User: The target is a low molecular weight protein arginine phosphatase from Oscillospiraceae.

Target sequence: MNHILVICSGNICRSPMAEGIIKKIISDFSIPDTMVSSAGLSAYDGEPASEYAIEALEEIGIDIKSHRSRRVMKQDLDEADCIYVMTEQHKNVIIDAVPETENKIVVMEIADPFGQSLAKYRLCCAQMVDYFKKELAVDSL

Starting minibinder: MKVTVEDGYLILEIDIEINGKVYYVKLRLNVKNDSPEGVQAELRFLSPGKPDADAAFDALNEALDIFHRLHREYREKYLA

Modelled complex:
């Protein structure tokens, strides 16, 4: 089983969007033996995804209304085969805690849409779709 | 424990000991931000010997729990 973990700070914007997008790609392309989850380095537990994140994904047929935020645990890092983070600062906190994870970590460099317009969330969504289609080797169609 | 407000940011700096391991944690968030998405964190191992990942996460989580409470209290008291 290939375990993909996506981490942002709050687990209410970028990482639940990425999780929903990756799940849809896995389903649409019948990618075997792959799972995805998301968490936040500073998350509250149990919060829904932001309204604009929900709306942006709904527009492309992805439903994340059931998402509830959670804080990342060491077990999540241990079990992951690949860890996507949003910023170098995210990577640095993880490496400072668990240096052996460095080889699993990919920094996506996707801008934070939090506190901005729905248009910014749509752009974030489009960038993530392109990114993960390439990462999962399904971008040729 | 050092708690400051600078340039609109609440800042917590704290040393936390877990099972003989000491970690410095610095957490920073805009006082007007009601979301954890903007939290910036730094973590540094301070004690002799090797760091321990379970202790590091426990220290970070303890600091975050303190920080989120302080940030909520600040907003309730000063920003209504």

Advisor: Every structure and outcome here is computed, with effects judged by comparing predicted interfaces, and none is measured.

User: The first trial is p.Leu64Asn, in the binder's helix, where leucine rests against target Ser42 and Arg71. I need a binder at least as good as the start. Is this one predicted to clear that bar?

Advisor: Yes, and to surpass it. Asn64 keeps both neighbours and hydrogen-bonds to target Ser42 and the Leu41 backbone, so a small amide probably suits this polar spot. The variant becomes the template, the best design so far, on which substitutions are made.

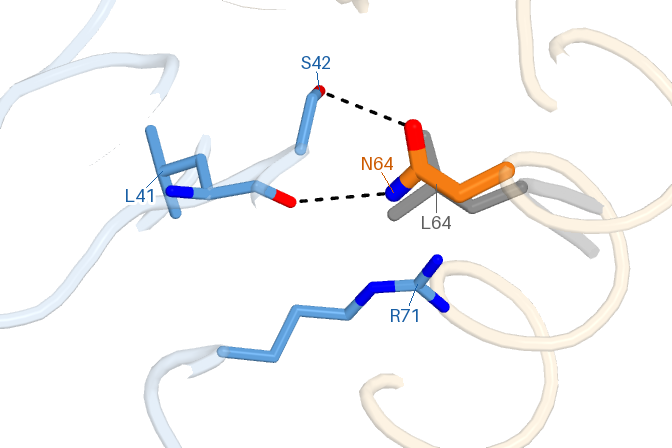
The p.Leu64Asn site with target Leu41, Ser42 and Arg71, showing the old side chain in gray, the new in orange and target residues in blue. Each close-up shows one of several predicted models, with close polar atoms joined by dashes; the discussion ignores those that don't recur across predictions.

User: Next is p.Pro36Ala/p.Glu37Lys. Binder Pro36 touches target Gly10, Ala43 and Tyr44, while Glu37 hydrogen-bonds to the target backbone at Gly10 and Asn11. Does the modelled binder become less sticky?

Advisor: Yes, far less sticky in the prediction, so the template stays. Lys37 forms a salt bridge with target Asp112 but loses the backbone bonds, and Ala36 touches only target Ala43. The target loop probably prefers an anion, though either substitution could contribute.

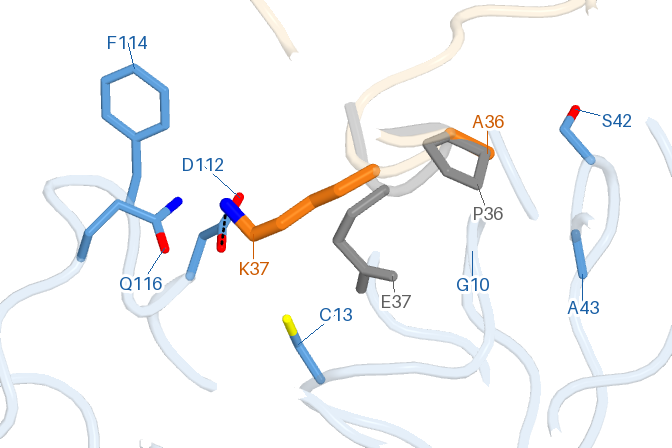
The p.Pro36Ala/p.Glu37Lys sites with target Gly10, Cys13, Ala43 and Asp112.

User: Binder Asn33 touches target Phe114, and binder Leu43, on a strand, meets target Asp96 and Ala97. Is predicted binding lower or higher after p.Asn33Gln/p.Leu43Ile?

Advisor: Neither; it is essentially the same, and the pair is not kept. Both new residues retain those partners, probably because their chemistry changes little.

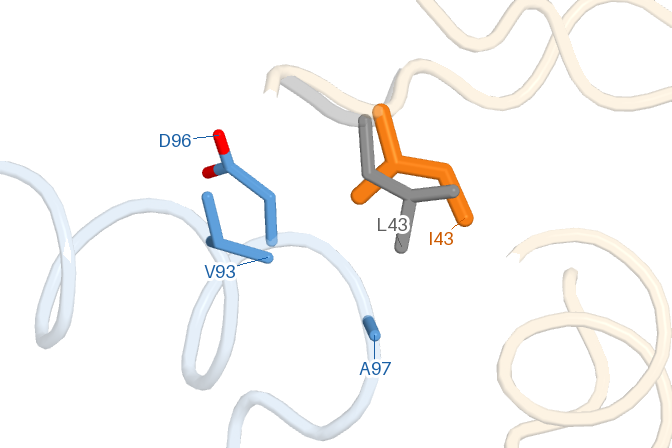
The p.Leu43Ile site with target Val93, Asp96 and Ala97.

User: Suppose the template acquires p.Glu37Arg/p.Asn64His. The glutamate bonds to target Gly10 and Asn11, the asparagine to target Leu41 and Ser42. Which direction does predicted binding move?

Advisor: Far downward, most likely, so both are dropped. Arg37 pairs with target Asp112 but gives up the glutamate's bonds, and His64 holds target Ser42 without Leu41. Again, a cation seems a poor fit for the target loop, although the histidine may share the blame.

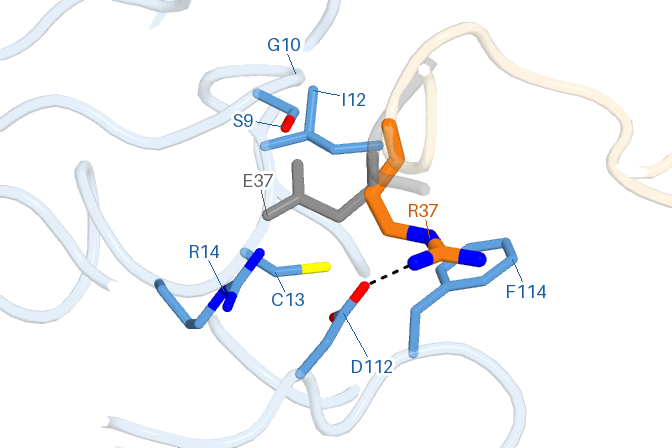
The p.Glu37Arg site with target Ser9, Gly10, Asp112 and Phe114.

User: Predict the consequence of p.Asn64Gln for target engagement. The asparagine bonds to target Leu41 and Ser42 and lies against Arg71.

Advisor: Weaker engagement is predicted, so Asn64 stays. Gln64 makes both hydrogen bonds but leaves target Arg71, and binder Pro36 and Asn61 lose backbone bonds to the target. The longer side chain may nudge the binder out of register.

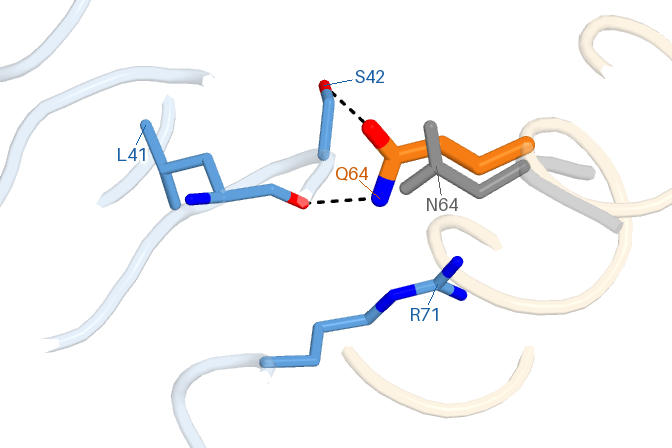
The p.Asn64Gln site with target Leu41, Ser42 and Arg71.

User: In the binder's helix, Asp54 touches target Lys74, and Asn61 touches target Arg71 and makes a backbone hydrogen bond with it. Is p.Asp54Leu/p.Asn61Asp at least as good as the template?

Advisor: Yes, it is predicted to roughly match the template, which it does not replace. Leu54 still meets target Lys74, and Asp61 adds a salt bridge to target Arg71. That bridge may be worth little in water, or the substitutions may offset each other.

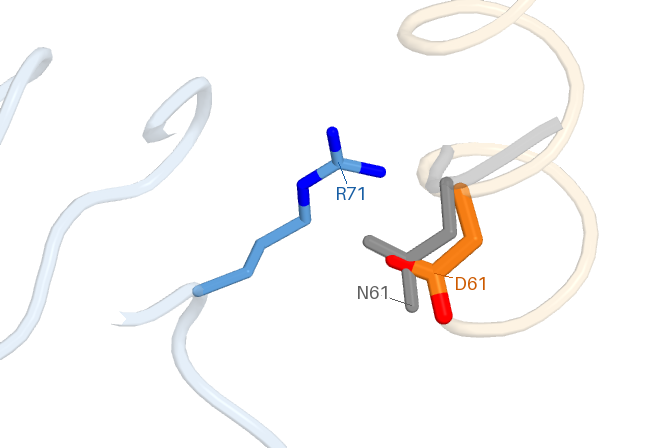
The p.Asn61Asp site with target Arg71.

User: Binder Ala53, also helical, sits against target Lys74 and Val98. With p.Ala53Ile, does the binder become less sticky?

Advisor: Yes, it is predicted to be much less sticky, and alanine stays. Ile53 keeps those neighbours and reaches target Pro99, while binder Asp54 gains a salt bridge to target Lys74. These gains do not explain the drop; perhaps the branched side chain crowds a tight spot.

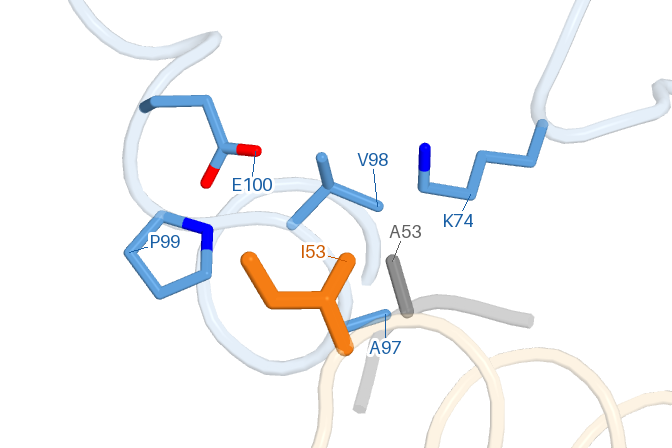
The p.Ala53Ile site with target Lys74, Val98 and Pro99.

User: Binder Asp54 touches target Lys74, while binder Phe57 nestles among target Val72, Met73, Lys74, Leu77, Ala97 and Val98. Is binding lower or higher after p.Asp54Glu/p.Phe57Gln?

Advisor: Far lower, by prediction, so the template stands. The variant cannot be placed reliably on the target, leaving its contacts unknown. A polar amide plausibly suits this largely hydrophobic patch poorly, but its effect is not isolated.

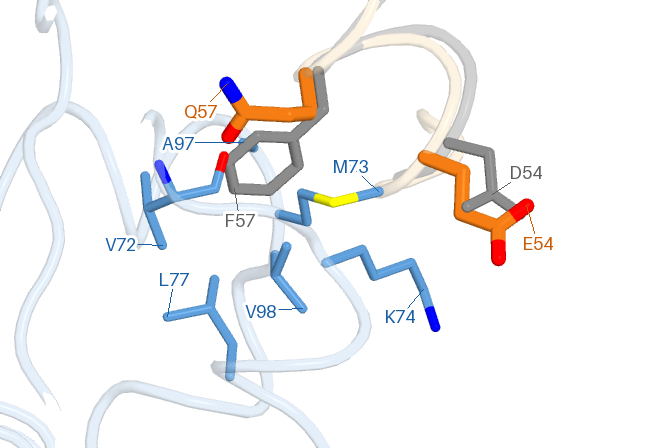
The p.Asp54Glu/p.Phe57Gln variant laid onto the earlier design's pose, with target Val72, Lys74, Leu77 and Val98.

User: Imagine p.Asp54Ala/p.Asn61Leu, replacing residues that contact target Lys74 and Arg71, respectively. Which way is binding expected to move?

Advisor: Steeply downward, and neither is kept. Ala54 only grazes target Lys74, and Leu61 touches target Arg71 without the backbone bond. Since the earlier leucine and aspartate pair is tolerated, the cause may be lost reach at 54, lost polarity at 61, or both.

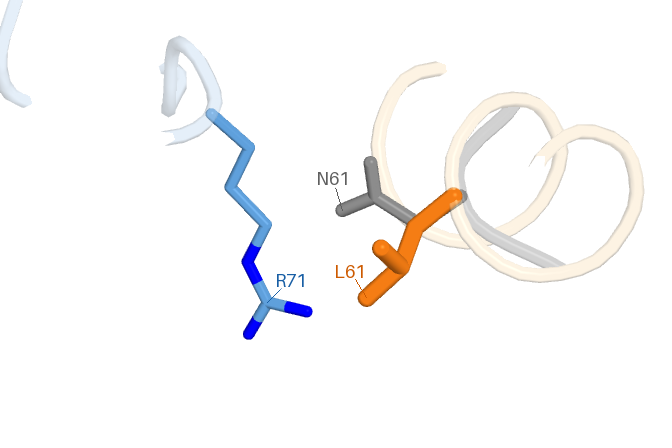
The p.Asn61Leu site with target Arg71.

User: Predict what p.Leu29Gln/p.His68Phe does to engagement. Binder Leu29, on a strand, has no lasting target contact; helical His68 bonds to the target's Ser42 backbone and touches its Tyr44.

Advisor: Stronger engagement is predicted, and both substitutions enter the template. Phe68 lies against target Ser42 and Tyr44 without the hydrogen bond, while Gln29 still has no stable partner on the target. A nonpolar ring may suit the tyrosine better, though an indirect contribution from Gln29 remains possible.

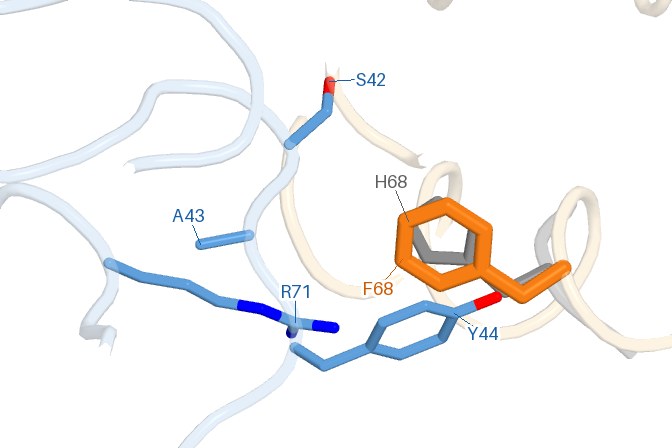
The p.His68Phe site with target Ser42, Ala43 and Tyr44.

User: Now p.Phe45Leu/p.Phe57Leu. Binder Phe45, on a strand, makes no consistent contact, whereas Phe57 touches target Val72, Lys74, Leu77, Ala97 and Val98. Does this variant at least equal the template?

Advisor: Yes, it is predicted to surpass it, and both leucines carry forward. Leu45 remains without a steady contact, Leu57 meets target Met73 and Lys74, and binder Leu60 now reaches target Leu41. A smaller hydrophobe at 57 may let the helix settle better, but the credit belongs to the pair.

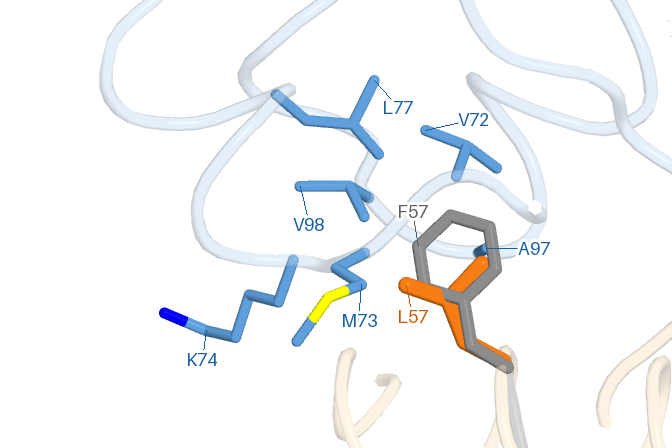
The p.Phe57Leu site with target Met73, Lys74, Leu77 and Val98.

User: Binder Asn33 now just brushes target Phe114. Binder Glu37 bonds to the target backbone from Gly10 to Cys13 and pairs with target Arg14. Does p.Asn33Gly/p.Glu37Gly make the binder less sticky?

Advisor: Yes, less sticky as modelled, so neither is adopted. Gly33 has no lasting contact, and Gly37 only skims target Asp112 and Phe114. Binder Gly38 gains a backbone bond to target Asp112, which probably cannot make up for the missing carboxylate and a looser loop.

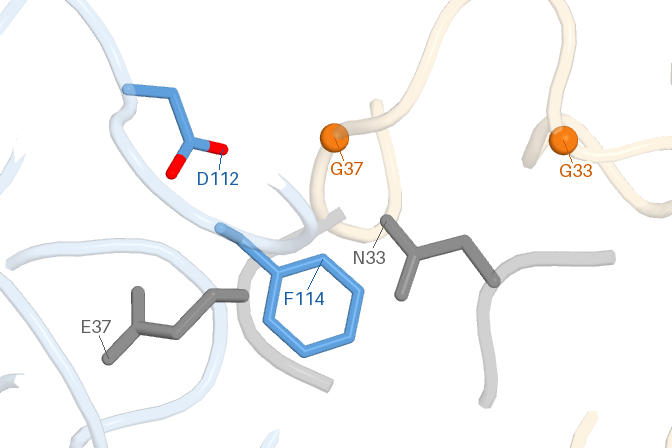
The p.Asn33Gly/p.Glu37Gly sites, with the old binder laid onto the new pose, beside target Asp112 and Phe114.

User: Binder Leu43 contacts target Asp96 and Ala97, and binder Ala56 meets that same alanine from the helix. Is binding lower or higher after p.Leu43Trp/p.Ala56Met?

Advisor: Lower, in the prediction, and the template is unchanged. Both keep their partners, and Trp43 adds a hydrogen bond to the target's Val93 backbone. However, binder Pro51 and Ala53 lose target Pro99 and Val98, respectively, suggesting that the added bulk props this edge open.

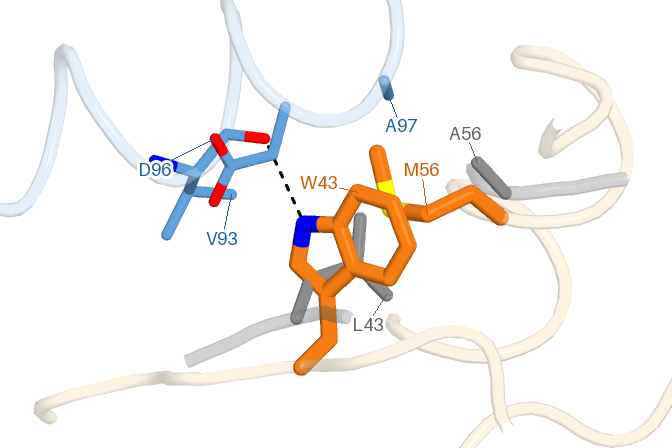
The p.Leu43Trp/p.Ala56Met sites with target Val93, Asp96 and Ala97.

User: Say the template acquires p.Glu37Met/p.Asn61Arg. The glutamate holds the target's Gly10 to Cys13 loop and Arg14, and the asparagine touches target Arg71. Where does predicted binding go?

Advisor: Sharply downward, most likely, so both are discarded. Met37 touches target Ile12, Cys13 and Phe114 without the hydrogen bonds or salt bridge, and Arg61 puts a positive charge beside target Arg71. Lost anchoring and charge repulsion may both contribute.

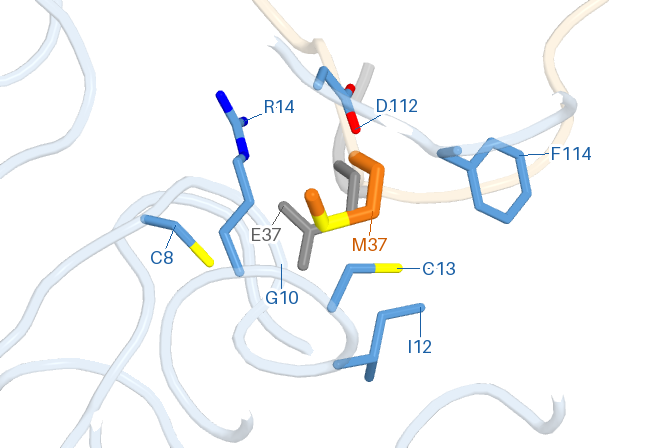
The p.Glu37Met site with target Ile12, Cys13, Arg14 and Phe114.

User: Predict the consequence of p.Asn33Leu, at a binder loop position that only grazes target Phe114.

Advisor: Essentially no change in engagement is expected, and Asn33 stays. Leu33 finds no stable contact, so this position probably contributes little to the interface.

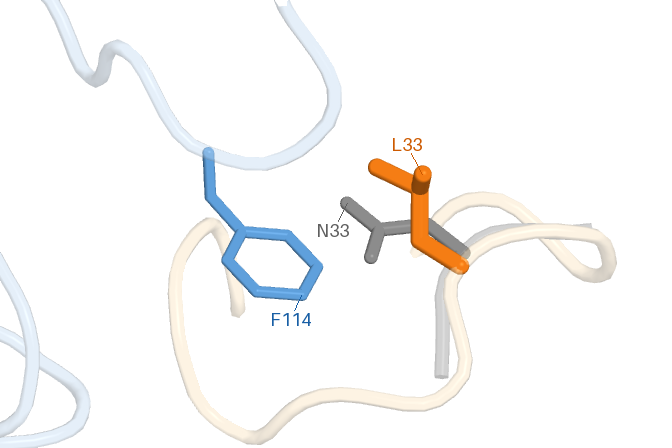
The p.Asn33Leu site with target Phe114.

User: Binder Ala56 rests against target Ala97. Does p.Ala56Leu meet the bar set by the template?

Advisor: No, it is predicted to fall far short and is not kept. Leu56 still touches target Ala97, but binder Leu43 loses that contact, and binder Pro51 and Ala53 again part from target Pro99 and Val98. As with the methionine variant, a larger residue here seems to hold the surfaces apart.

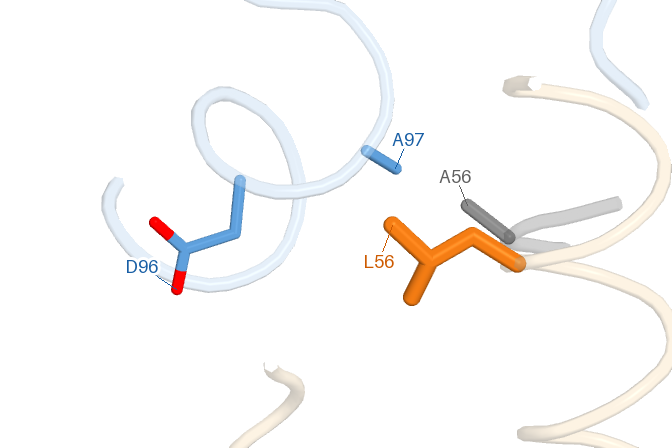
The p.Ala56Leu site with target Asp96 and Ala97.

User: Which design is best overall?

Advisor: The one carrying p.Leu29Gln/p.Phe45Leu/p.Phe57Leu/p.Leu64Asn/p.His68Phe. It is predicted to bind far better than the start, with a confidently modelled interface.

Final sequence: MKVTVEDGYLILEIDIEINGKVYYVKLRQNVKNDSPEGVQAELRLLSPGKPDADAALDALNEANDIFFRLHREYREKYLA

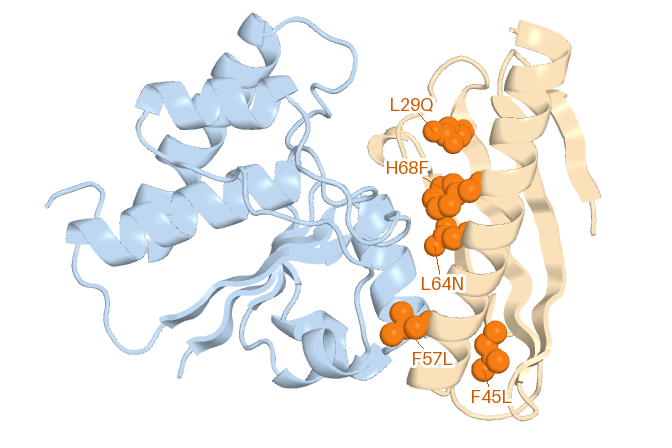
The whole final complex, with the target in pale blue, the binder in pale orange and side chains that differ from the start as orange spheres.

User: What does this target want from a binder?

Advisor: The predictions favor a binder loop with Pro36 beside Glu37, whose carboxylate meets the target backbone from Gly10 to Cys13 and pairs with target Arg14. Along the binder's helix, they favor a short amide, Asn64, bonding to target Leu41 and Ser42, the only gain traced to a single substitution. They also favor nonpolar Leu57 against target Met73 and Lys74, and Phe68 against target Tyr44, though each arrives with a second substitution. Binder Asp65 keeps a salt bridge to target Arg71 but is never varied.

Near target Ala97 and Val98, the predictions prefer alanine at binder positions 53 and 56, and accept leucine or isoleucine at 43. Beside target Arg71, they accept asparagine or aspartate at binder position 61. They disfavor bulk at 53 or 56 and a longer amide at 64. On the evidence of paired substitutions only, they also disfavor replacing Glu37, placing glutamine at 57, and placing leucine or arginine at 61.